Researcher: The target, a bacterial FadR-family DNA-binding transcriptional regulator, is MAIGTITKQRMDAAVYDALLADIKNGTWKSGEKLPSETDLGQRMGVSRVTVRAAIQRLQAIGLVEVKHGKGTYVVKPEEIYDMSNFERELDLTEKEFNEINALREAIEIQSIRLIMQQERVDLEAIGSAYFGMKRALAERNYEEYTKQDYMFHLSIILASGNDIFIQIINIFKNMYYKYFQELNKFMFENTKESEALLQSSLSSSDSHSKLYHYLTHQNDLDLNELMTTFTDGNKKRFQSYLQKRDRERKRKEAAQYSKKES

The starting minibinder is MSVEEKARQLLDIFKGNEDALFLVIVLLSESNPEVARRLYELLMARADEERRERIRERVRERREYWERFFERLGRGIRFARIV

A model of the two together, with the target as the first chain:
Amino acid sequence: MAIGTITKQRMDAAVYDALLADIKNGTWKSGEKLPSETDLGQRMGVSRVTVRAAIQRLQAIGLVEVKHGKGTYVVKPEEIYDMSNFERELDLTEKEFNEINALREAIEIQSIRLIMQQERVDLEAIGSAYFGMKRALAERNYEEYTKQDYMFHLSIILASGNDIFIQIINIFKNMYYKYFQELNKFMFENTKESEALLQSSLSSSDSHSKLYHYLTHQNDLDLNELMTTFTDGNKKRFQSYLQKRDRERKRKEAAQYSKKES
Amino acid sequence: MSVEEKARQLLDIFKGNEDALFLVIVLLSESNPEVARRLYELLMARADEERRERIRERVRERREYWERFFERLGRGIRFARIV
């Protein structure tokens, strides 16, 4: 044997590359549990710490999930719906939000085109989320509306069957879900805007209804124009969120200053 | 789908949105480096010399930006260089 000492960084990278290759070639299938860190370390001739570093890197890019006390699993496409790993704190700039949102729009437009080109596509998840949105809006339940809205758009991407789209979206799925909850809460607190949305939903003239009817071949529309409506709406709501956040921060600072002087 | 087919699909999807193309290249550079590299090569093949230099600069800038973004989140993601 002529192998010299390998640095920790080189071993971490080599383990990462090997595990990535095995996930990509199907040695471990979607949803399958990987061998334990100890077992992998023994098989690969490296420490458990080295294996853990590689697994953490795979988790960071959304290819595996470490389930505490249960092991490491290859991410399933259906886990795109799992919001339990919601990012605790993410303070996006307006530019960052707009770039991520534009990326989602482009992927979603192509996903819709792939769906429309197929003779038969299972639309049950998309339909369930659509009707869930209508119910949540009628009940003025912004939390459920946000969940169903998010699931509606994610279900479209999943239905495309494109693994690259799913991988890209998984990186971002939890980054801004919190912001959508806050944006929709703000919108529901604005009686004029929320009432306008409810009225359009009742008549099925809102953007989500237009898209669902397009996917089910009930209308014809300019897809790019419709998706721009979603993008512009998200931009405006995020701008309003930033303005509200800035006002609240200034109010708290003023209150703290007054206490110090009293 | 082959690496070539995936890269050509991504190029077509994001035609006219170079910022999105650069972000996609960065995001895939670690998980799907062959697709990211091929996408970059296809973009460069369509460009004249002046545009190629601008593309190289923009991809480098976007990689550095998003790496700092993910480091700010404590997620330690490294993106492979493709320039």

What is the site like?

Modeller: It is mostly helical, with nonpolar target residues such as Leu103, Ile164, Phe165 and Ile171 alongside charged ones such as Lys95, Glu96 and Glu99. All structures and binding changes here are computed, not measured.

Researcher: Is L27E with F69R deleterious to binding?

Modeller: Yes, it is predicted to be. On binder helix 2, Glu27 loses leucine's contact with target Phe172. On helix 4, Arg69 pairs with target Glu96 but gives up Leu92 and Met175. Both put charge against nonpolar surface, so either could be responsible.

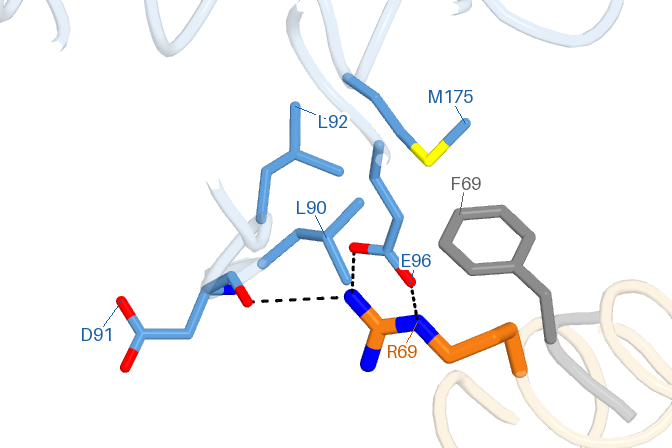
F69R near target Leu90, Leu92, Glu96 and Met175, with the old side chain gray, the new orange and target residues blue. The close-ups each come from a single predicted structure, whose polar contacts are dashed; the description keeps to bonds found in a majority of the models.

Researcher: Which way does binding move with L10H?

Modeller: Downward, in the model. Histidine on helix 1 still meets target Ile164, but binder Lys6 loses its hold on target Asp163 and Ile164. A polar ring probably suits this spot less than leucine.

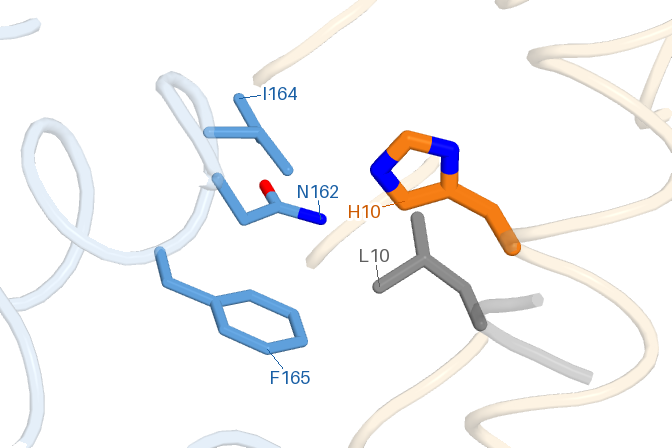
L10H beside target Asn162, Ile164 and Phe165.

Researcher: After K6R and Q9R, is binding more or less avid?

Modeller: Far less avid, by prediction. On helix 1, Arg6 keeps lysine's contacts, while Arg9 loses glutamine's hydrogen bond to target Asn162 and finds no lasting partner. That points toward position 9 without isolating it.

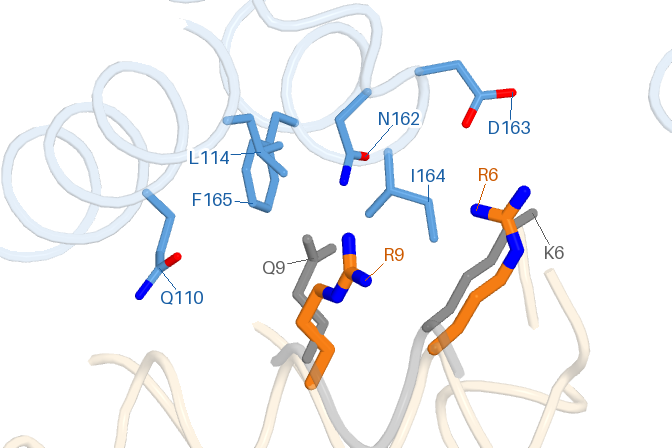
K6R and Q9R near target Asn162, Asp163 and Ile164.

Researcher: Is binding gained or reduced with Q9T and W66R?

Modeller: Predicted binding is greatly reduced. Thr9 trades target Asn162 for Phe165, Arg66 on helix 4 loses tryptophan's contact with target Ile100, and the binder settles differently. Losing a large aromatic may matter, but the effects are entangled.

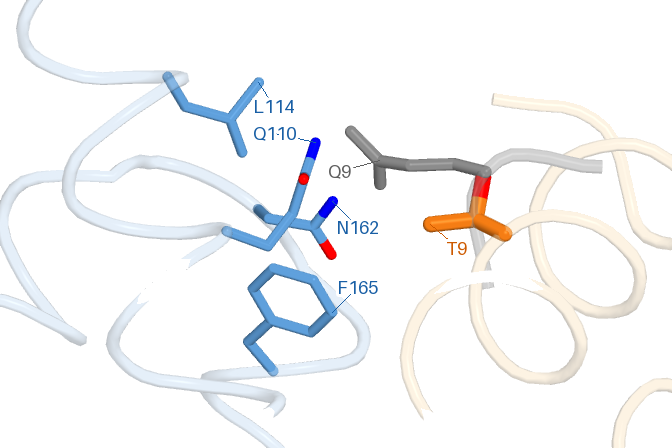
Q9T near target Asn162 and Phe165.

Researcher: Would the R75M variant bind less well than the incumbent?

Modeller: No, it is expected to bind about as well. This binder loop residue exchanges a salt bridge with target Glu87 for contact with Asn174, so the bridge seems dispensable. The starting design remains the incumbent.

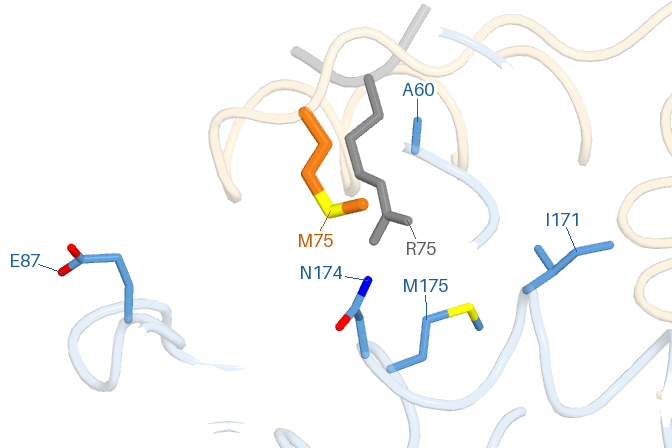
R75M near target Glu87 and Asn174.

Researcher: Is Q9M deleterious?

Modeller: No, it is predicted to be advantageous. Methionine gives up the hydrogen bond to target Asn162 and lies against Phe165. A long, flexible, nonpolar side chain plausibly suits that ring. This variant becomes the incumbent.

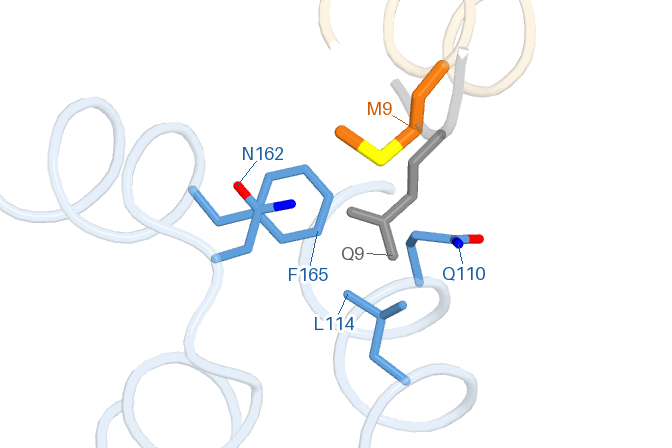
Q9M with target Asn162 and Phe165.

Researcher: In which direction does I77V take binding?

Modeller: Neither, in the model. Ile77, in a binder loop, only grazes target Ala60, and the shorter valine has no consistent partner, so little seems at stake. Ile77 stays.

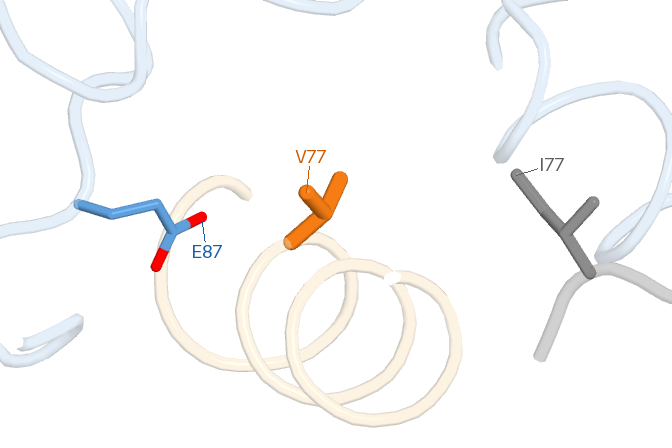
I77V near target Glu87, with the old binder overlaid on the new pose.

Researcher: Is binding more or less avid after R62F?

Modeller: Predicted binding looks unchanged. Arg62 on helix 4 pairs with target Glu99 but also sits near the positive Lys95, whereas phenylalanine merely brushes Glu99. Losing an attraction and a repulsion together may even out. Arg62 stays.

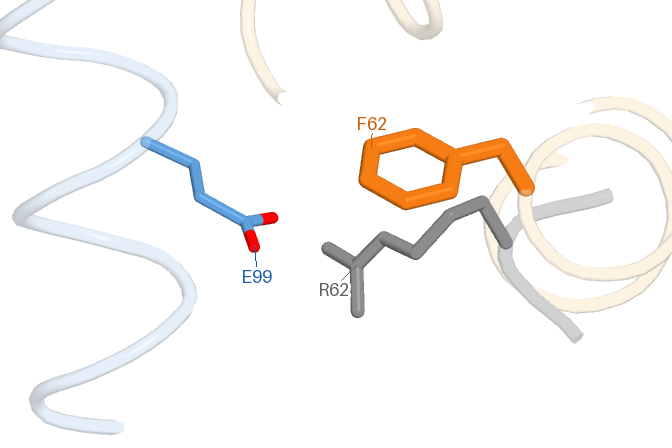
R62F beside target Glu99.

Researcher: Does R72F gain or reduce binding?

Modeller: It reduces predicted binding. This helix 4 position exchanges a salt bridge with target Glu96 for contact with Leu90, and binder Phe69 and Phe70 lose target Leu92 and Ile171, respectively. The ring apparently cannot make up for the charge pair.

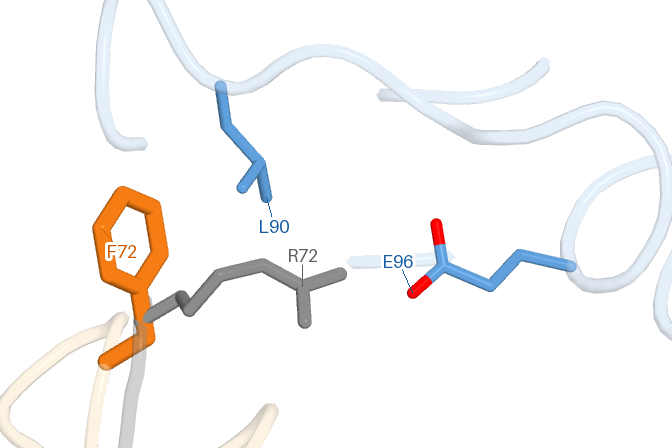
R72F near target Leu90 and Glu96.

Researcher: Would R62D with R72I bind less well than the incumbent?

Modeller: Yes, far less well, the model predicts. The salt bridges to target Glu99 and Glu96 both vanish, and neither new residue engages the target. Aspartate may also be unwelcome near those acids, though each replacement's share is unknown.

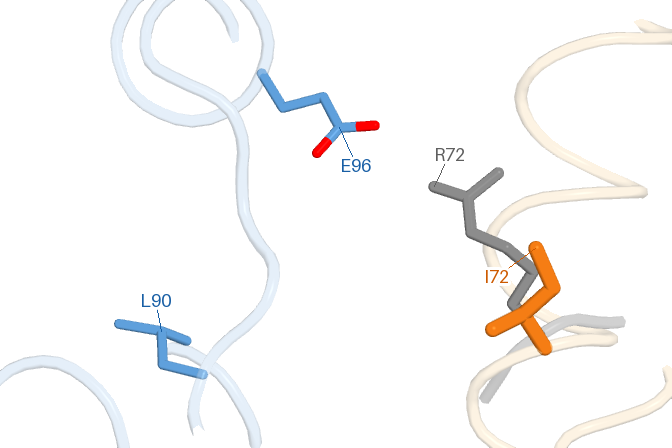
R72I near target Leu90 and Glu96.

Researcher: Is Y65I with L73A deleterious?

Modeller: No, the prediction is neutral. On helix 4, Ile65 touches target Lys95, abandoning tyrosine's hydrogen bond to Glu96. Ala73 keeps target Leu90 but loses Met175. The lost contacts may be minor, or the changes may offset each other. Neither is kept.

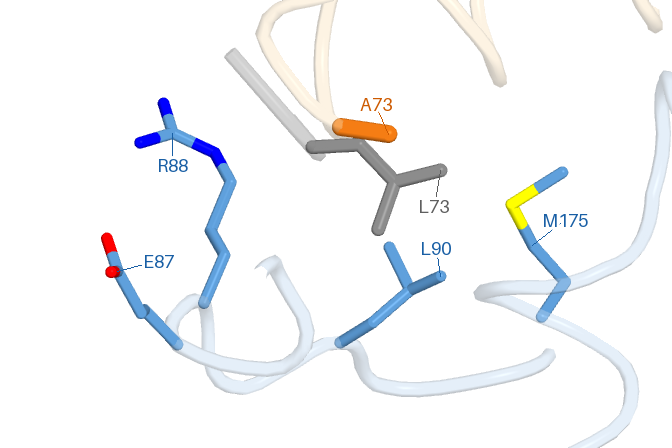
L73A near target Leu90 and Met175.

Researcher: Which way does binding go for the I13Y variant?

Modeller: Computed binding deteriorates. Tyrosine on helix 1 keeps target Gln110 and Phe165 and adds a backbone hydrogen bond with Gln110, but loses Ala106. Binder Met9 also leaves target Phe165, so the new side chain may disturb its neighbour.

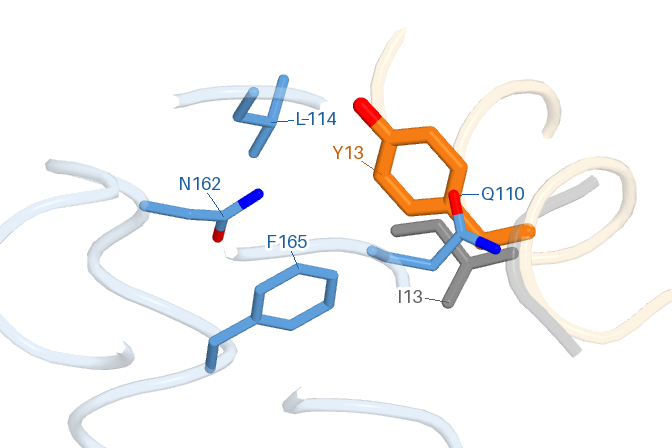
I13Y near target Gln110 and Phe165, with the old binder overlaid on the new pose.

Researcher: After M9R, is binding more or less avid?

Modeller: Much less avid, by prediction. Arginine loses methionine's contact with target Phe165 and only skims Gln110 and Leu114. As a lone replacement, it suggests that length is not enough here and that positive charge fits poorly.

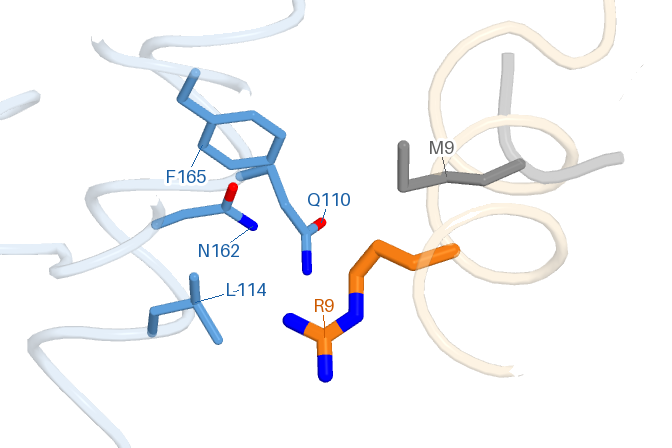
M9R near target Gln110, Leu114 and Phe165.

Researcher: Is binding gained or reduced with S31Q and Y65R?

Modeller: Gained, in the model. Ser31 on helix 2 hardly reaches the target, whereas the longer glutamine rests against target Ile61 and Gln167 and hydrogen-bonds to Asn170. Arg65 trades target Glu96 for contact with Lys95 and a salt bridge to Glu99. Either could help, and both enter the incumbent.

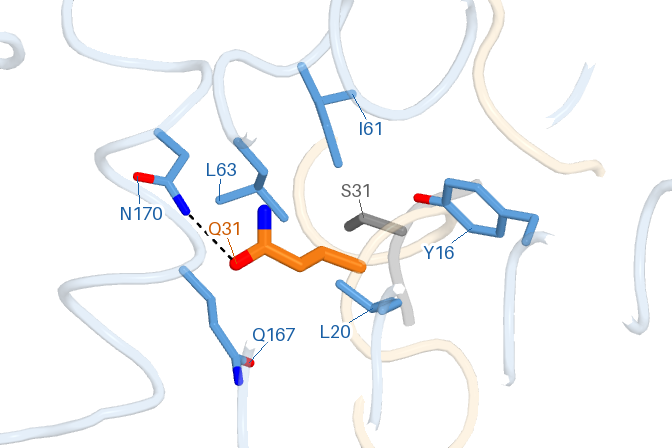
S31Q among target Ile61, Gln167 and Asn170.

Researcher: Would R65Y with R75Y bind less well than the incumbent?

Modeller: Yes, that is the prediction. Tyr65 regains target Glu96 but forfeits the Glu99 bridge. Tyr75 touches target Ala60, leaving Asn85 and a hydrogen bond to Asn174. This fits a useful Arg65, but the second replacement prevents a clean test.

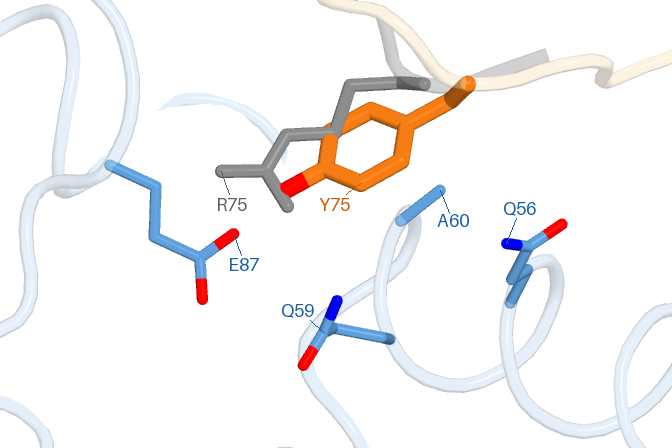
R75Y near target Ala60 and Glu87, with the old binder overlaid on the new pose.

Researcher: Is I13F with E30A deleterious?

Modeller: No, the model finds it advantageous. Phe13 loses target Ala106, keeps Gln110 and Phe165, and adds Leu114 and a backbone hydrogen bond with Gln110. Ala30 on helix 2 sheds a salt bridge to target Arg57 and a backbone hydrogen bond with Tyr16. Phenylalanine lacks tyrosine's hydroxyl and may fit this largely nonpolar patch better, but E30A could equally explain the gain. Both are carried forward.

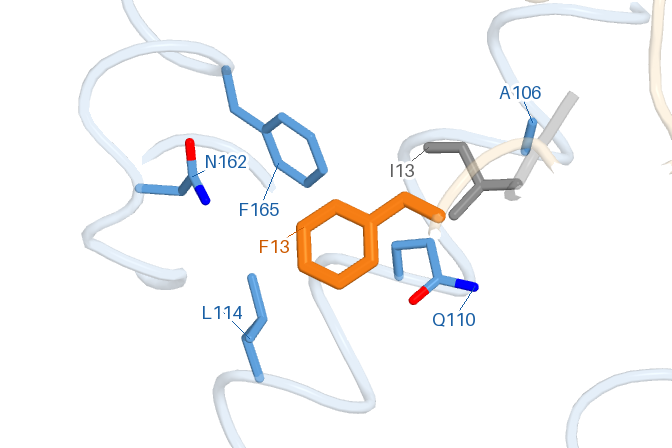
I13F among target Gln110, Leu114 and Phe165.

Researcher: In which direction do A30R and L73W move binding?

Modeller: Steeply downward, by prediction. Arg30 loses alanine's faint contacts with target Arg57, Ile61 and Ile171. Trp73 exchanges target Leu90 and Asn174 for Met175, and the binder repositions. Repulsion from target Arg57 or tryptophan's bulk could be responsible. Neither is kept.

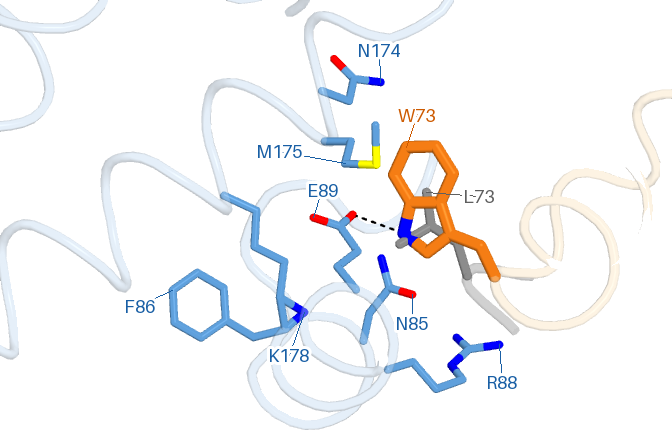
L73W near target Asn174 and Met175.

Researcher: Which design is best overall?

Modeller: The one carrying Q9M, I13F, E30A, S31Q and Y65R. It has a confidently modelled interface and is predicted to bind far better than the start. Its sequence is MSVEEKARMLLDFFKGNEDALFLVIVLLSAQNPEVARRLYELLMARADEERRERIRERVRERRERWERFFERLGRGIRFARIV

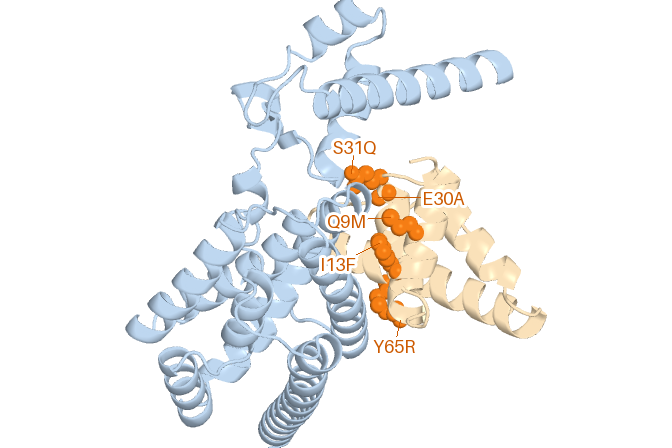
The final complex, with the target pale blue, the binder pale orange and side chains that differ from the start as orange spheres.

Researcher: What does this target want from a binder?

Modeller: The predictions favor a nonpolar core with polar partners around it. On binder helix 1, Met9, Leu10, Phe13 and Phe14 cover the target's Ile164 and Phe165 region, with methionine at 9 the best-supported single gain. Binder Leu23, Val24, Leu27 and Leu28 continue that surface, and aromatic Trp66, Phe69 and Phe70 gather around target Met175.

Around this core, the predictions favor binder Arg72 facing target Glu96. With less certainty, since they arrive in pairs, they also favor Arg65 facing target Glu99, a long polar Gln31 reaching target Asn170, and Phe13 together with a small Ala30. Binder positions 62, 75 and 77 each tolerate a substitution.

They disfavor arginine at binder position 9, histidine at 10, tyrosine at 13 and phenylalanine at 72. Paired variants also caution against charge at 27, 66 or 69, against removing the arginines at 62 and 72 together, and against combining Arg30 with a bulky Trp73.